# A helical minibinder against a ThiS family protein

The target is a ThiS family protein from Pseudomonadota.

Target sequence: MCSDQAADTVAAGQETIRLQIKLFASLHVYLPAGAERNEVTAEYPAGITPNALLAELGVPREMAHLVLRNGVYIKPGERDQPVLVDGDAFAVWPPVAGG

The site lies across several strands and their adjoining loops. The target's Phe24, Leu66, Trp93, Pro94 and Val96 form a hydrophobic surface, with His65 and Tyr73 toward one side and Lys22, Arg37 and Asn38 toward another.

Starting binder sequence: QHLSLRELLQKIVDMVIKLVKGGEVEKAIEELVKKTKKLLKKASPKDRKKVKKFAAFTRMMLNSLKEGEISSDEFIKALKGVIIVLLKQ

Backbone model:
């Protein structure tokens, strides 16, 4: 029975995840082409970390103040870990005090 | 009264959410400023930074809602998460 084949197609450099990227307030300037209403869905390598994703988007680290996975805060210590999975929403808000 | 900072900020969050659900985003901004100013007068020096950060973040989020950058539902979900994180340290 080959009922599990969709879950086992993982290969280095060939697997991607789809993420809904939402960059709010002044951060909207970092959205890739095709963005609407401060969001865009795009594909990234599976295992991409929040900090690697910010780098791919060109968002400076100091501009990524509130970082959320599906509405849940990603602590700075977790941002170098592969916490993002296919279908996740990744939302970033900029600093507000002396920004 | 012996309400914790978390409980005081939660009351402000509940008020903001109520106004946003009623379509009164401008009123929510006004009430946020009023309530957090009052809270700052009572806050310990240690807690003032948390109150200021909460107020600034919530105001930024309300402005994004006003400008149509985020839906009411997305705003409410994010705001509930923000207060938990900000009060953790």
């Amino acid at each position: 029975m080959c009922s599990d084949q969709a879950a086992d197609t993982v290969a280095a450099g060939q697997e991607t995840i789809r993420l809904q990227i939402k960059l709010f307030a002044s951060l909207h300037v970092y959205l890739p082409a095709g963005a609407e209403r401060n969001e865009v869905t795009a594909e990234y390598p599976a295992g991409i970390t929040p900090n690697a994703l910010l780098a791919e988007l060109g968002v400076p680290r100091e501009m990524a103040h509130l970082v959320l996975r599906n509405g849940v805060y990603i602590k700075p210590g977790e941002r170098d870990q592969p916490v993002l999975v296919d279908g996740d929403a990744f939302a970033v808000w900029p600093p507000v005090a002396g920004g | 009264q012996h309400l914790s900072l978390r409980e005081l900020l939660q009351k402000i969050v509940d008020m903001v959410i109520k106004l946003v659900k009623g379509g009164e985003v401008e009123k929510a901004i006004e009430e946020l400023v009023k309530k957090t100013k009052k809270l700052l007068k009572k806050a310990s020096p240690k807690d003032r930074k948390k109150v200021k950060k909460f107020a600034a973040f919530t105001r930024m989020m309300l402005n994004s809602l006003k400008e149509g950058e985020i839906s009411s539902d997305e705003f409410i979900k994010a705001l509930k998460g923000v207060i938990i994180v900000l009060l953790k340290q």

This 89-residue minibinder meets the site with helix 3, helix 4 and the loop between them. Each mutant is made from, and compared with, the best binder so far, called the working design. All structures and binding outcomes here come from computed predictions of the interface, and none is measured.

## The contact face of helices 3 and 4

The first mutant changes Ser64 to Trp and Glu74 to Asp. Ser64, in helix 3, rests against the target's Trp93, while Glu74, in helix 4, forms a salt bridge with target Lys22 and lies near the like charge of target Glu39. The pair underperforms in silico and is dropped. No reliable binding pose emerges. An indole may not fit where serine sat, or the shorter acid may reach the lysine poorly, but the two effects cannot be separated.

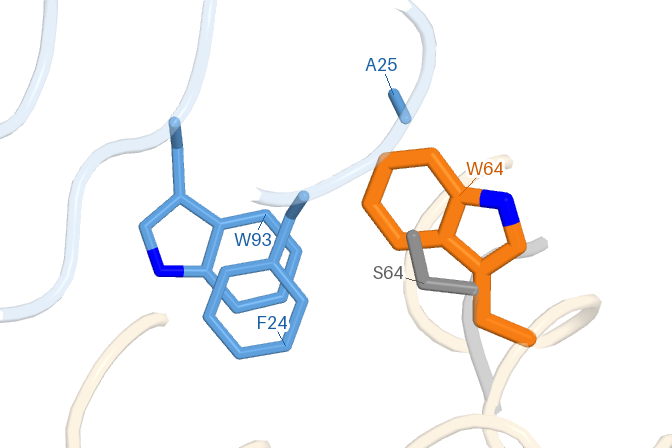
Ser64 to Trp beside target Phe24, Ala25 and Trp93, with the old side chain gray, the new one orange and target residues blue. These views use one predicted model apiece and draw its polar contacts as dashes; the description keeps to bonds found in a majority of the models.

Next come Phe57 to Met and Lys77 to Arg. Phe57, in helix 3, lies against target His65, Leu66 and Val96, and Lys77, in helix 4, grazes target Asn70 and Gly71. In silico this mutant is about level with the working design, which stays unchanged. Met57 loses target Val96, and binder Gly68 loses its backbone hydrogen bond to target Arg37. Arg77, however, hydrogen bonds to the backbone of target Asn70 and packs against Gly71 next to it, so gains and losses may cancel.

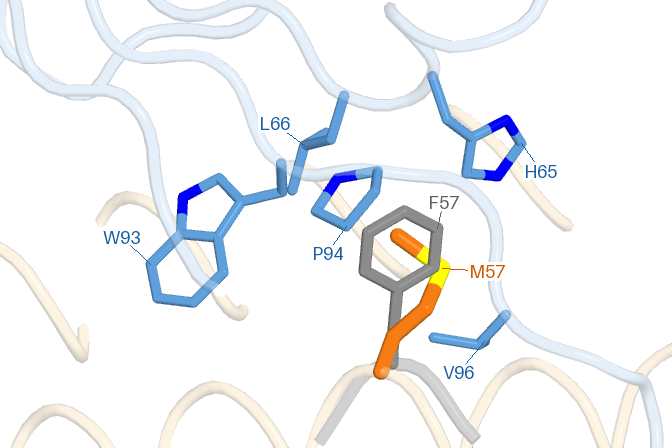
Phe57 to Met among target His65, Leu66, Trp93 and Val96.

Leu86 to Tyr alters a residue near the end of helix 4 that has no consistent contact with the target. It outperforms the working design by a wide margin in silico and is carried forward. Tyr86 both packs against target His65 and hydrogen bonds to it, probably because the longer, hydroxyl-tipped side chain reaches an imidazole that leucine cannot. Elsewhere, binder Glu67 gains a backbone hydrogen bond to target Arg37, and binder Lys77 bonds to the backbone of target Asn70.

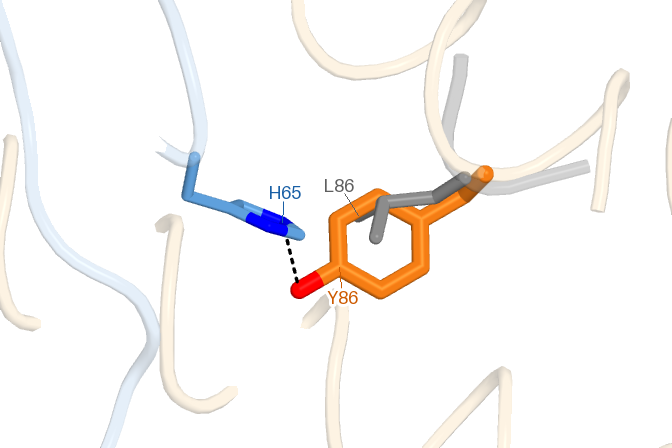
Leu86 to Tyr beside target His65, with the old binder laid onto the new pose.

Further up helix 4, Glu74 to Trp is paired with Ala78 to Tyr. Glu74 holds the salt bridge to target Lys22, and Ala78 only brushes target Leu66, Leu68 and Gly71. This mutant underperforms badly in silico and is set aside. It cannot be placed on the target with confidence, plausibly because it removes a charge pair while adding two large rings one helical turn apart.

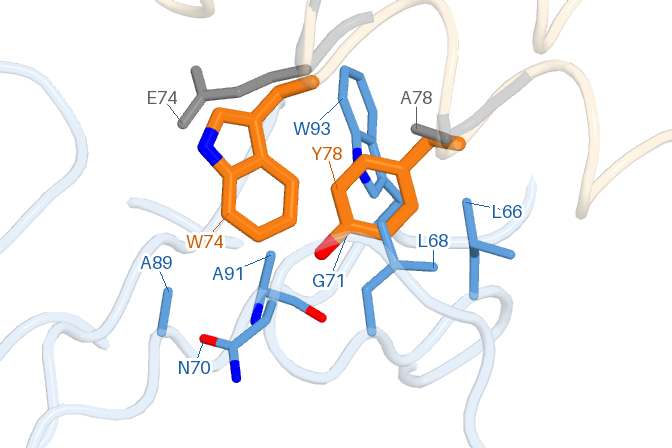
Ala78 to Tyr and Glu74 to Trp, laid onto the earlier design's pose, near target Leu66, Leu68, Gly71 and Trp93.

## Helix 3 beside the target's Val96

Phe57 to Met now appears alone, with Tyr86 in place. Here the phenyl ring touches target His65, Leu66, Trp93 and Val96. In silico the mutant strongly underperforms. Methionine loses target His65, and the binder also gives up the hydrogen bonds from Glu67 and Lys77 and the packing of Glu69 against target Asn38. The earlier tie may have reflected compensation by Arg77, or a different fit before Tyr86 arrived.

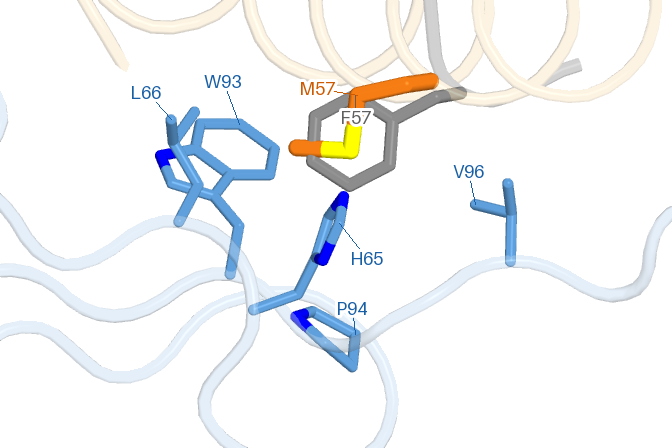
Phe57 to Met with target His65, Leu66, Trp93, Pro94 and Val96.

Phe57 to Leu offers those same target residues a branched aliphatic side chain. The result is a large underperformance in silico. Leucine only skims the surface that the ring covered, and the same outlying contacts disappear. Hydrophobicity alone seems insufficient without the ring's reach and breadth.

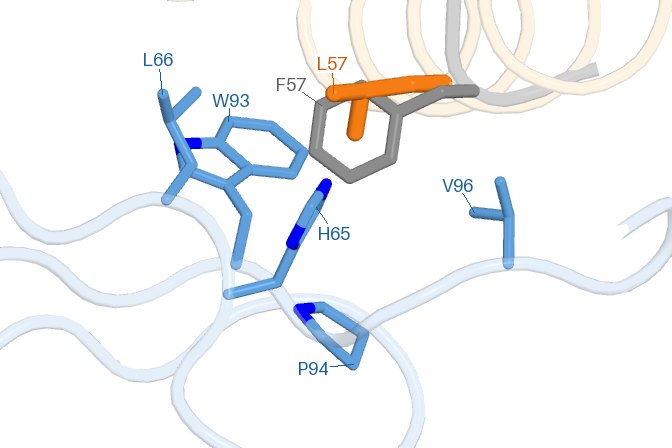
Phe57 to Leu with target His65, Leu66, Trp93 and Val96.

Phe57 to Tyr keeps the ring that spans this patch and adds a hydroxyl. It underperforms heavily in silico, so Phe57 stays. Tyr57 hydrogen bonds to target His65 and the backbone of target Val96, and touches target Pro95, but it no longer packs against the target's Leu66 or Trp93. Satisfying the hydroxyl probably draws the ring out of its hydrophobic seat.

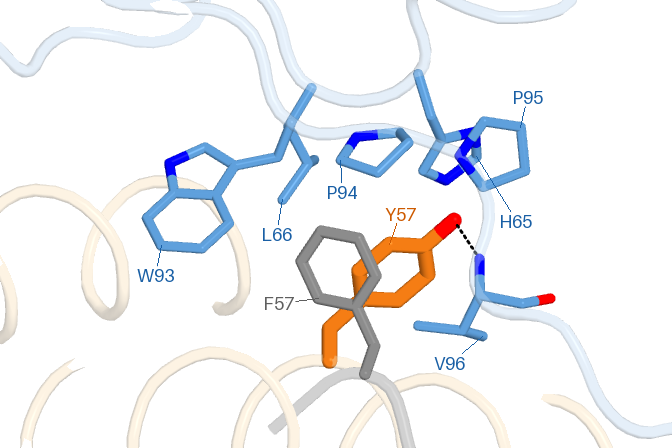
Phe57 to Tyr among target His65, Leu66, Trp93, Pro95 and Val96.

Next door, Ala56 to Phe enlarges a side chain that rests on target Val96. The mutant underperforms by a long way in silico, and alanine is retained. The ring finds no new partner, while binder Lys77 loses its hydrogen bond and binder Val82 comes off target Leu66. The added bulk may shift the binder enough to disturb helix 4.

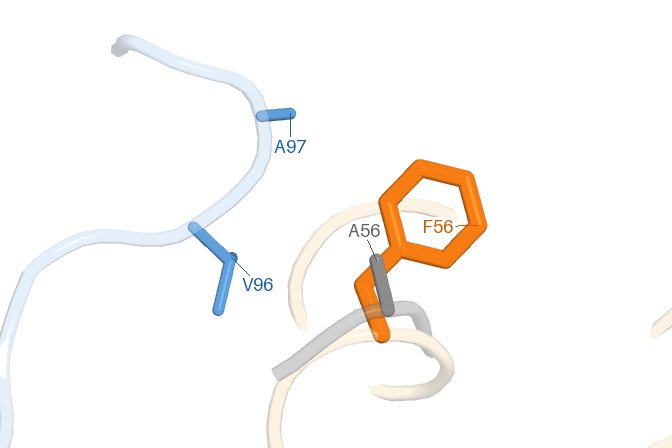
Ala56 to Phe beside target Val96 and Ala97.

## Around the target's Trp93 and Leu66

Ala78 to Tyr is tried by itself, replacing the methyl group that lightly touches target Leu66, Leu68 and Gly71. It performs about the same in silico and is not adopted. The tyrosine packs against target Phe24, Leu68, Gly71, Ala91 and Trp93, but contacts from binder Glu67, Glu69 and Lys77 are lost, perhaps offsetting the gain. Since Tyr78 alone is tolerated, the earlier double mutant probably suffered from Trp74 or from the two rings together.

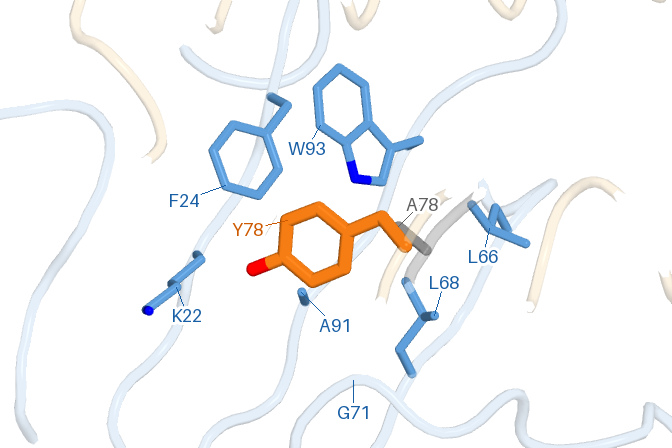
Ala78 to Tyr among target Phe24, Leu68, Gly71, Ala91 and Trp93.

Met61 to Tyr changes a helix 3 residue that lies against target Trp93. In silico it underperforms severely and is discarded. There is no dependable pose to inspect, but a rigid ring with a polar tip may not fit where flexible methionine meets the indole.

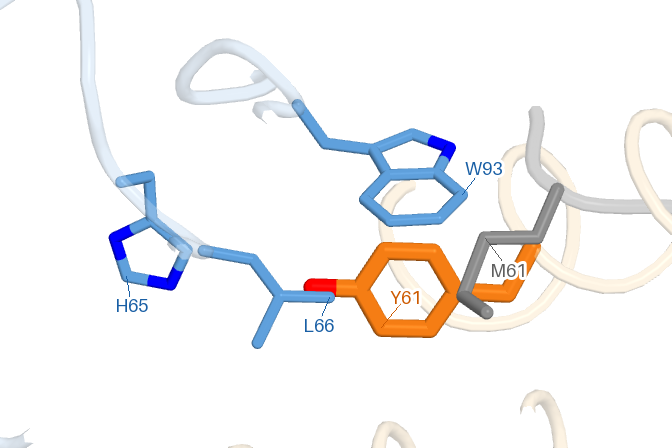
Met61 to Tyr near target His65, Leu66 and Trp93.

Met60 to Leu alters the neighbor, which stretches across target Ala25, Pro94 and Val96. This mutant greatly underperforms in silico, leaving Met60 in place. Leucine touches target Ala25 and Trp93 but loses the proline and valine, and contacts from the binder's loop and helix 4 also go. The shorter, branched chain apparently cannot follow the same surface.

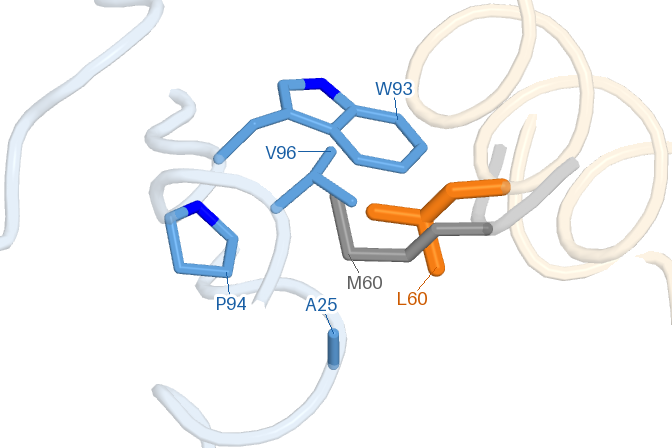
Met60 to Leu with target Ala25, Trp93, Pro94 and Val96.

Phe57 to Tyr returns together with Glu67 to Asn. Phe57 occupies its patch on target His65, Leu66, Trp93 and Val96, while Glu67, at the end of helix 3, makes a backbone hydrogen bond to target Arg37. The combination underperforms sharply in silico, and neither mutation is kept. Tyr57 again trades target Leu66 and Trp93 for Pro95 and a bond to the Val96 backbone, and Asn67 makes no lasting contact. Given its behavior alone, the tyrosine is probably enough to explain the result.

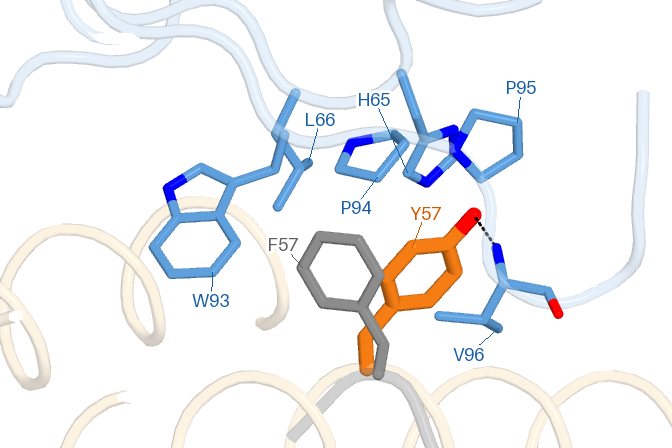
Phe57 to Tyr in the double mutant, with target His65, Leu66, Trp93, Pro95 and Val96.

Val82 to Ala trims a helix 4 side chain that sits on target Leu66. It outperforms in silico and joins Tyr86 in the working design. Alanine scarcely reaches the leucine and no new contact appears, so the contacts do not explain the gain. Relief of crowding is one possibility.

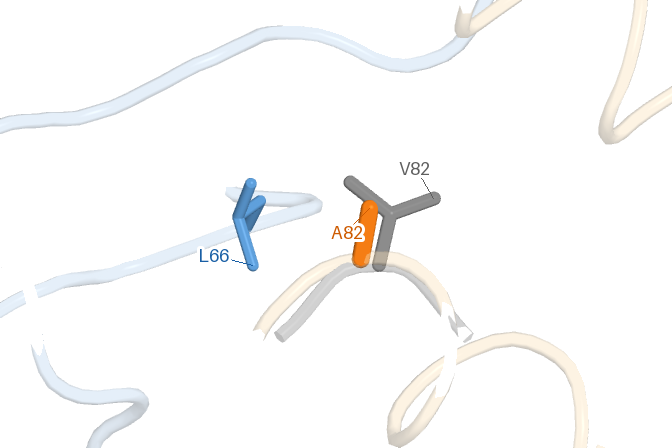
Val82 to Ala beside target Leu66.

Another mutant combines Met60 to Trp with Val85 to Leu. Met60 covers target Ala25, Pro94 and Val96, and Val85, in helix 4, touches target His65 and Tyr73. Together they underperform by a large margin in silico and are dropped. Both keep their partners, with Trp60 adding target Trp93 and Leu85 adding target Leu66. However, binder Ala56, Ser64 and Gly68 lose contacts, and like charges approach each other: binder Glu74 nears target Glu39, and binder Lys88 nears target Lys75. One or both larger side chains may be tilting the binder.

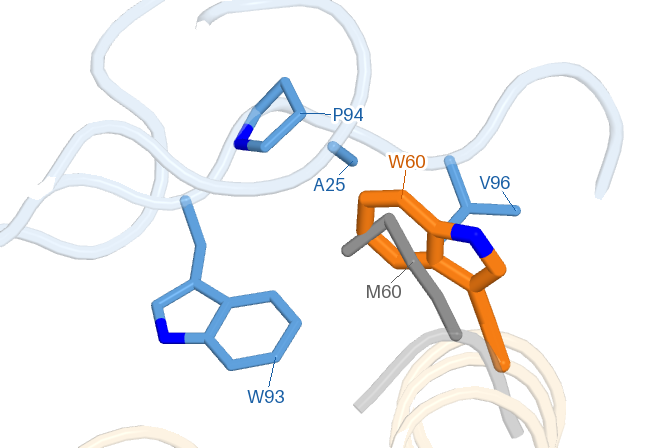
Met60 to Trp with target Ala25, Trp93, Pro94 and Val96.

## The loop between the helices

Glu69 to Tyr and Ile70 to Glu change adjacent loop residues. Glu69 hydrogen bonds to target His28 and touches target Asn38, while Ile70 lies on target Phe24 and Trp93. In silico the pair outperforms the working design, and both are carried forward. Tyr69 packs against target Phe24, Arg37 and Asn38 and makes a backbone hydrogen bond to target Lys22. Glu70 keeps the isoleucine's partners, presumably through its methylenes, while binder Gly68 loses its bond to target Arg37. The broader packing at position 69 is a plausible contributor, though this mutant cannot apportion the credit.

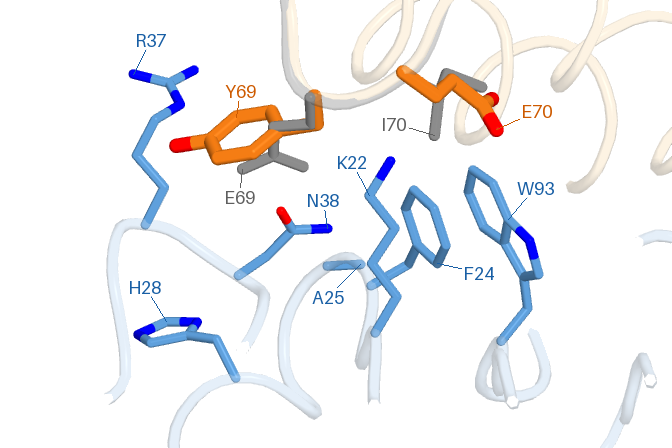
Glu69 to Tyr and Ile70 to Glu among target Lys22, Phe24, His28, Arg37, Asn38 and Trp93.

Tyr69 to Ser removes the ring lying on target Phe24, Arg37 and Asn38, with binder Glu70 left in place. The mutant underperforms in silico, so tyrosine stays. Serine retains only target Phe24, and the backbone bond to target Lys22 is gone. This suggests that the ring contributes, perhaps by positioning the loop as well as covering the surface.

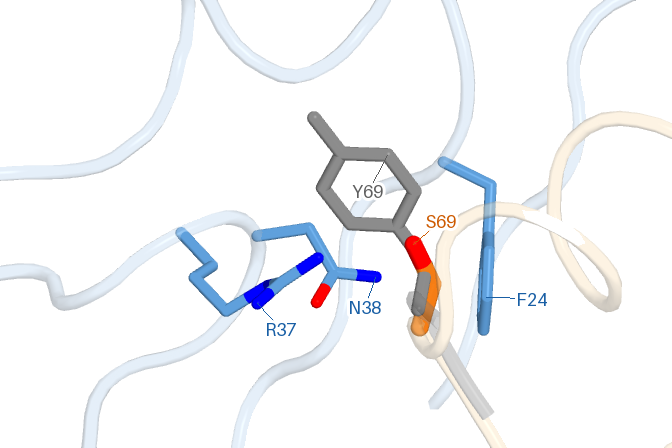
Tyr69 to Ser beside target Phe24, Arg37 and Asn38.

## The whole interface

The best design carries Glu69 to Tyr, Ile70 to Glu, Val82 to Ala and Leu86 to Tyr. It far outperforms the starting binder in silico, and its interface is predicted with confidence.

Final binder sequence: QHLSLRELLQKIVDMVIKLVKGGEVEKAIEELVKKTKKLLKKASPKDRKKVKKFAAFTRMMLNSLKEGYESSDEFIKALKGAIIVYLKQ

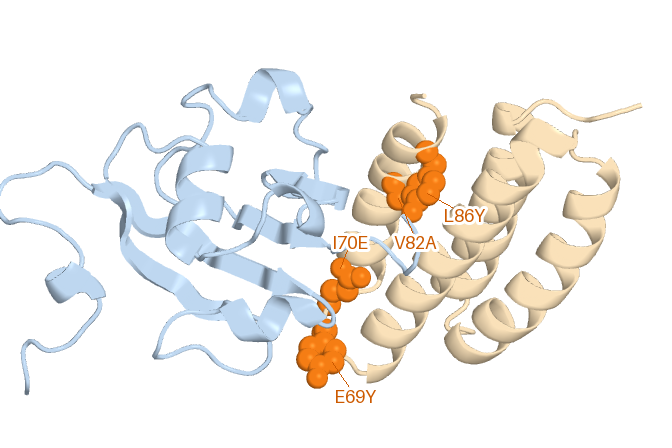
The final complex, with the target pale blue, the binder pale orange and the side chains that differ from the start as orange spheres.

The predictions favor a closely fitted hydrophobic face on binder helix 3. Phe57 supplies a nonpolar ring across target His65, Leu66, Trp93 and Val96, and the binder's flexible Met60 and Met61 meet target Trp93. Small residues flank them, Ala56 and, on less direct evidence, Ser64.

Around that center, the predictions favor tyrosine at binder position 86 for target His65, and at position 69 for target Phe24, Arg37 and Asn38. Alanine is preferred to valine at position 82. The best design also keeps Glu74 paired with target Lys22, Lys77 bonded to the backbone of target Asn70, and Val85 against target His65 and Tyr73, although none of these is varied alone.

The changes to avoid, by these predictions, are a hydroxyl or an aliphatic replacement at binder position 57, leucine at 60, and large rings at 56 or 61. Extra local contacts bring no predicted benefit in these mutants when bulky side chains on the helices gain them at the expense of the rest of the interface.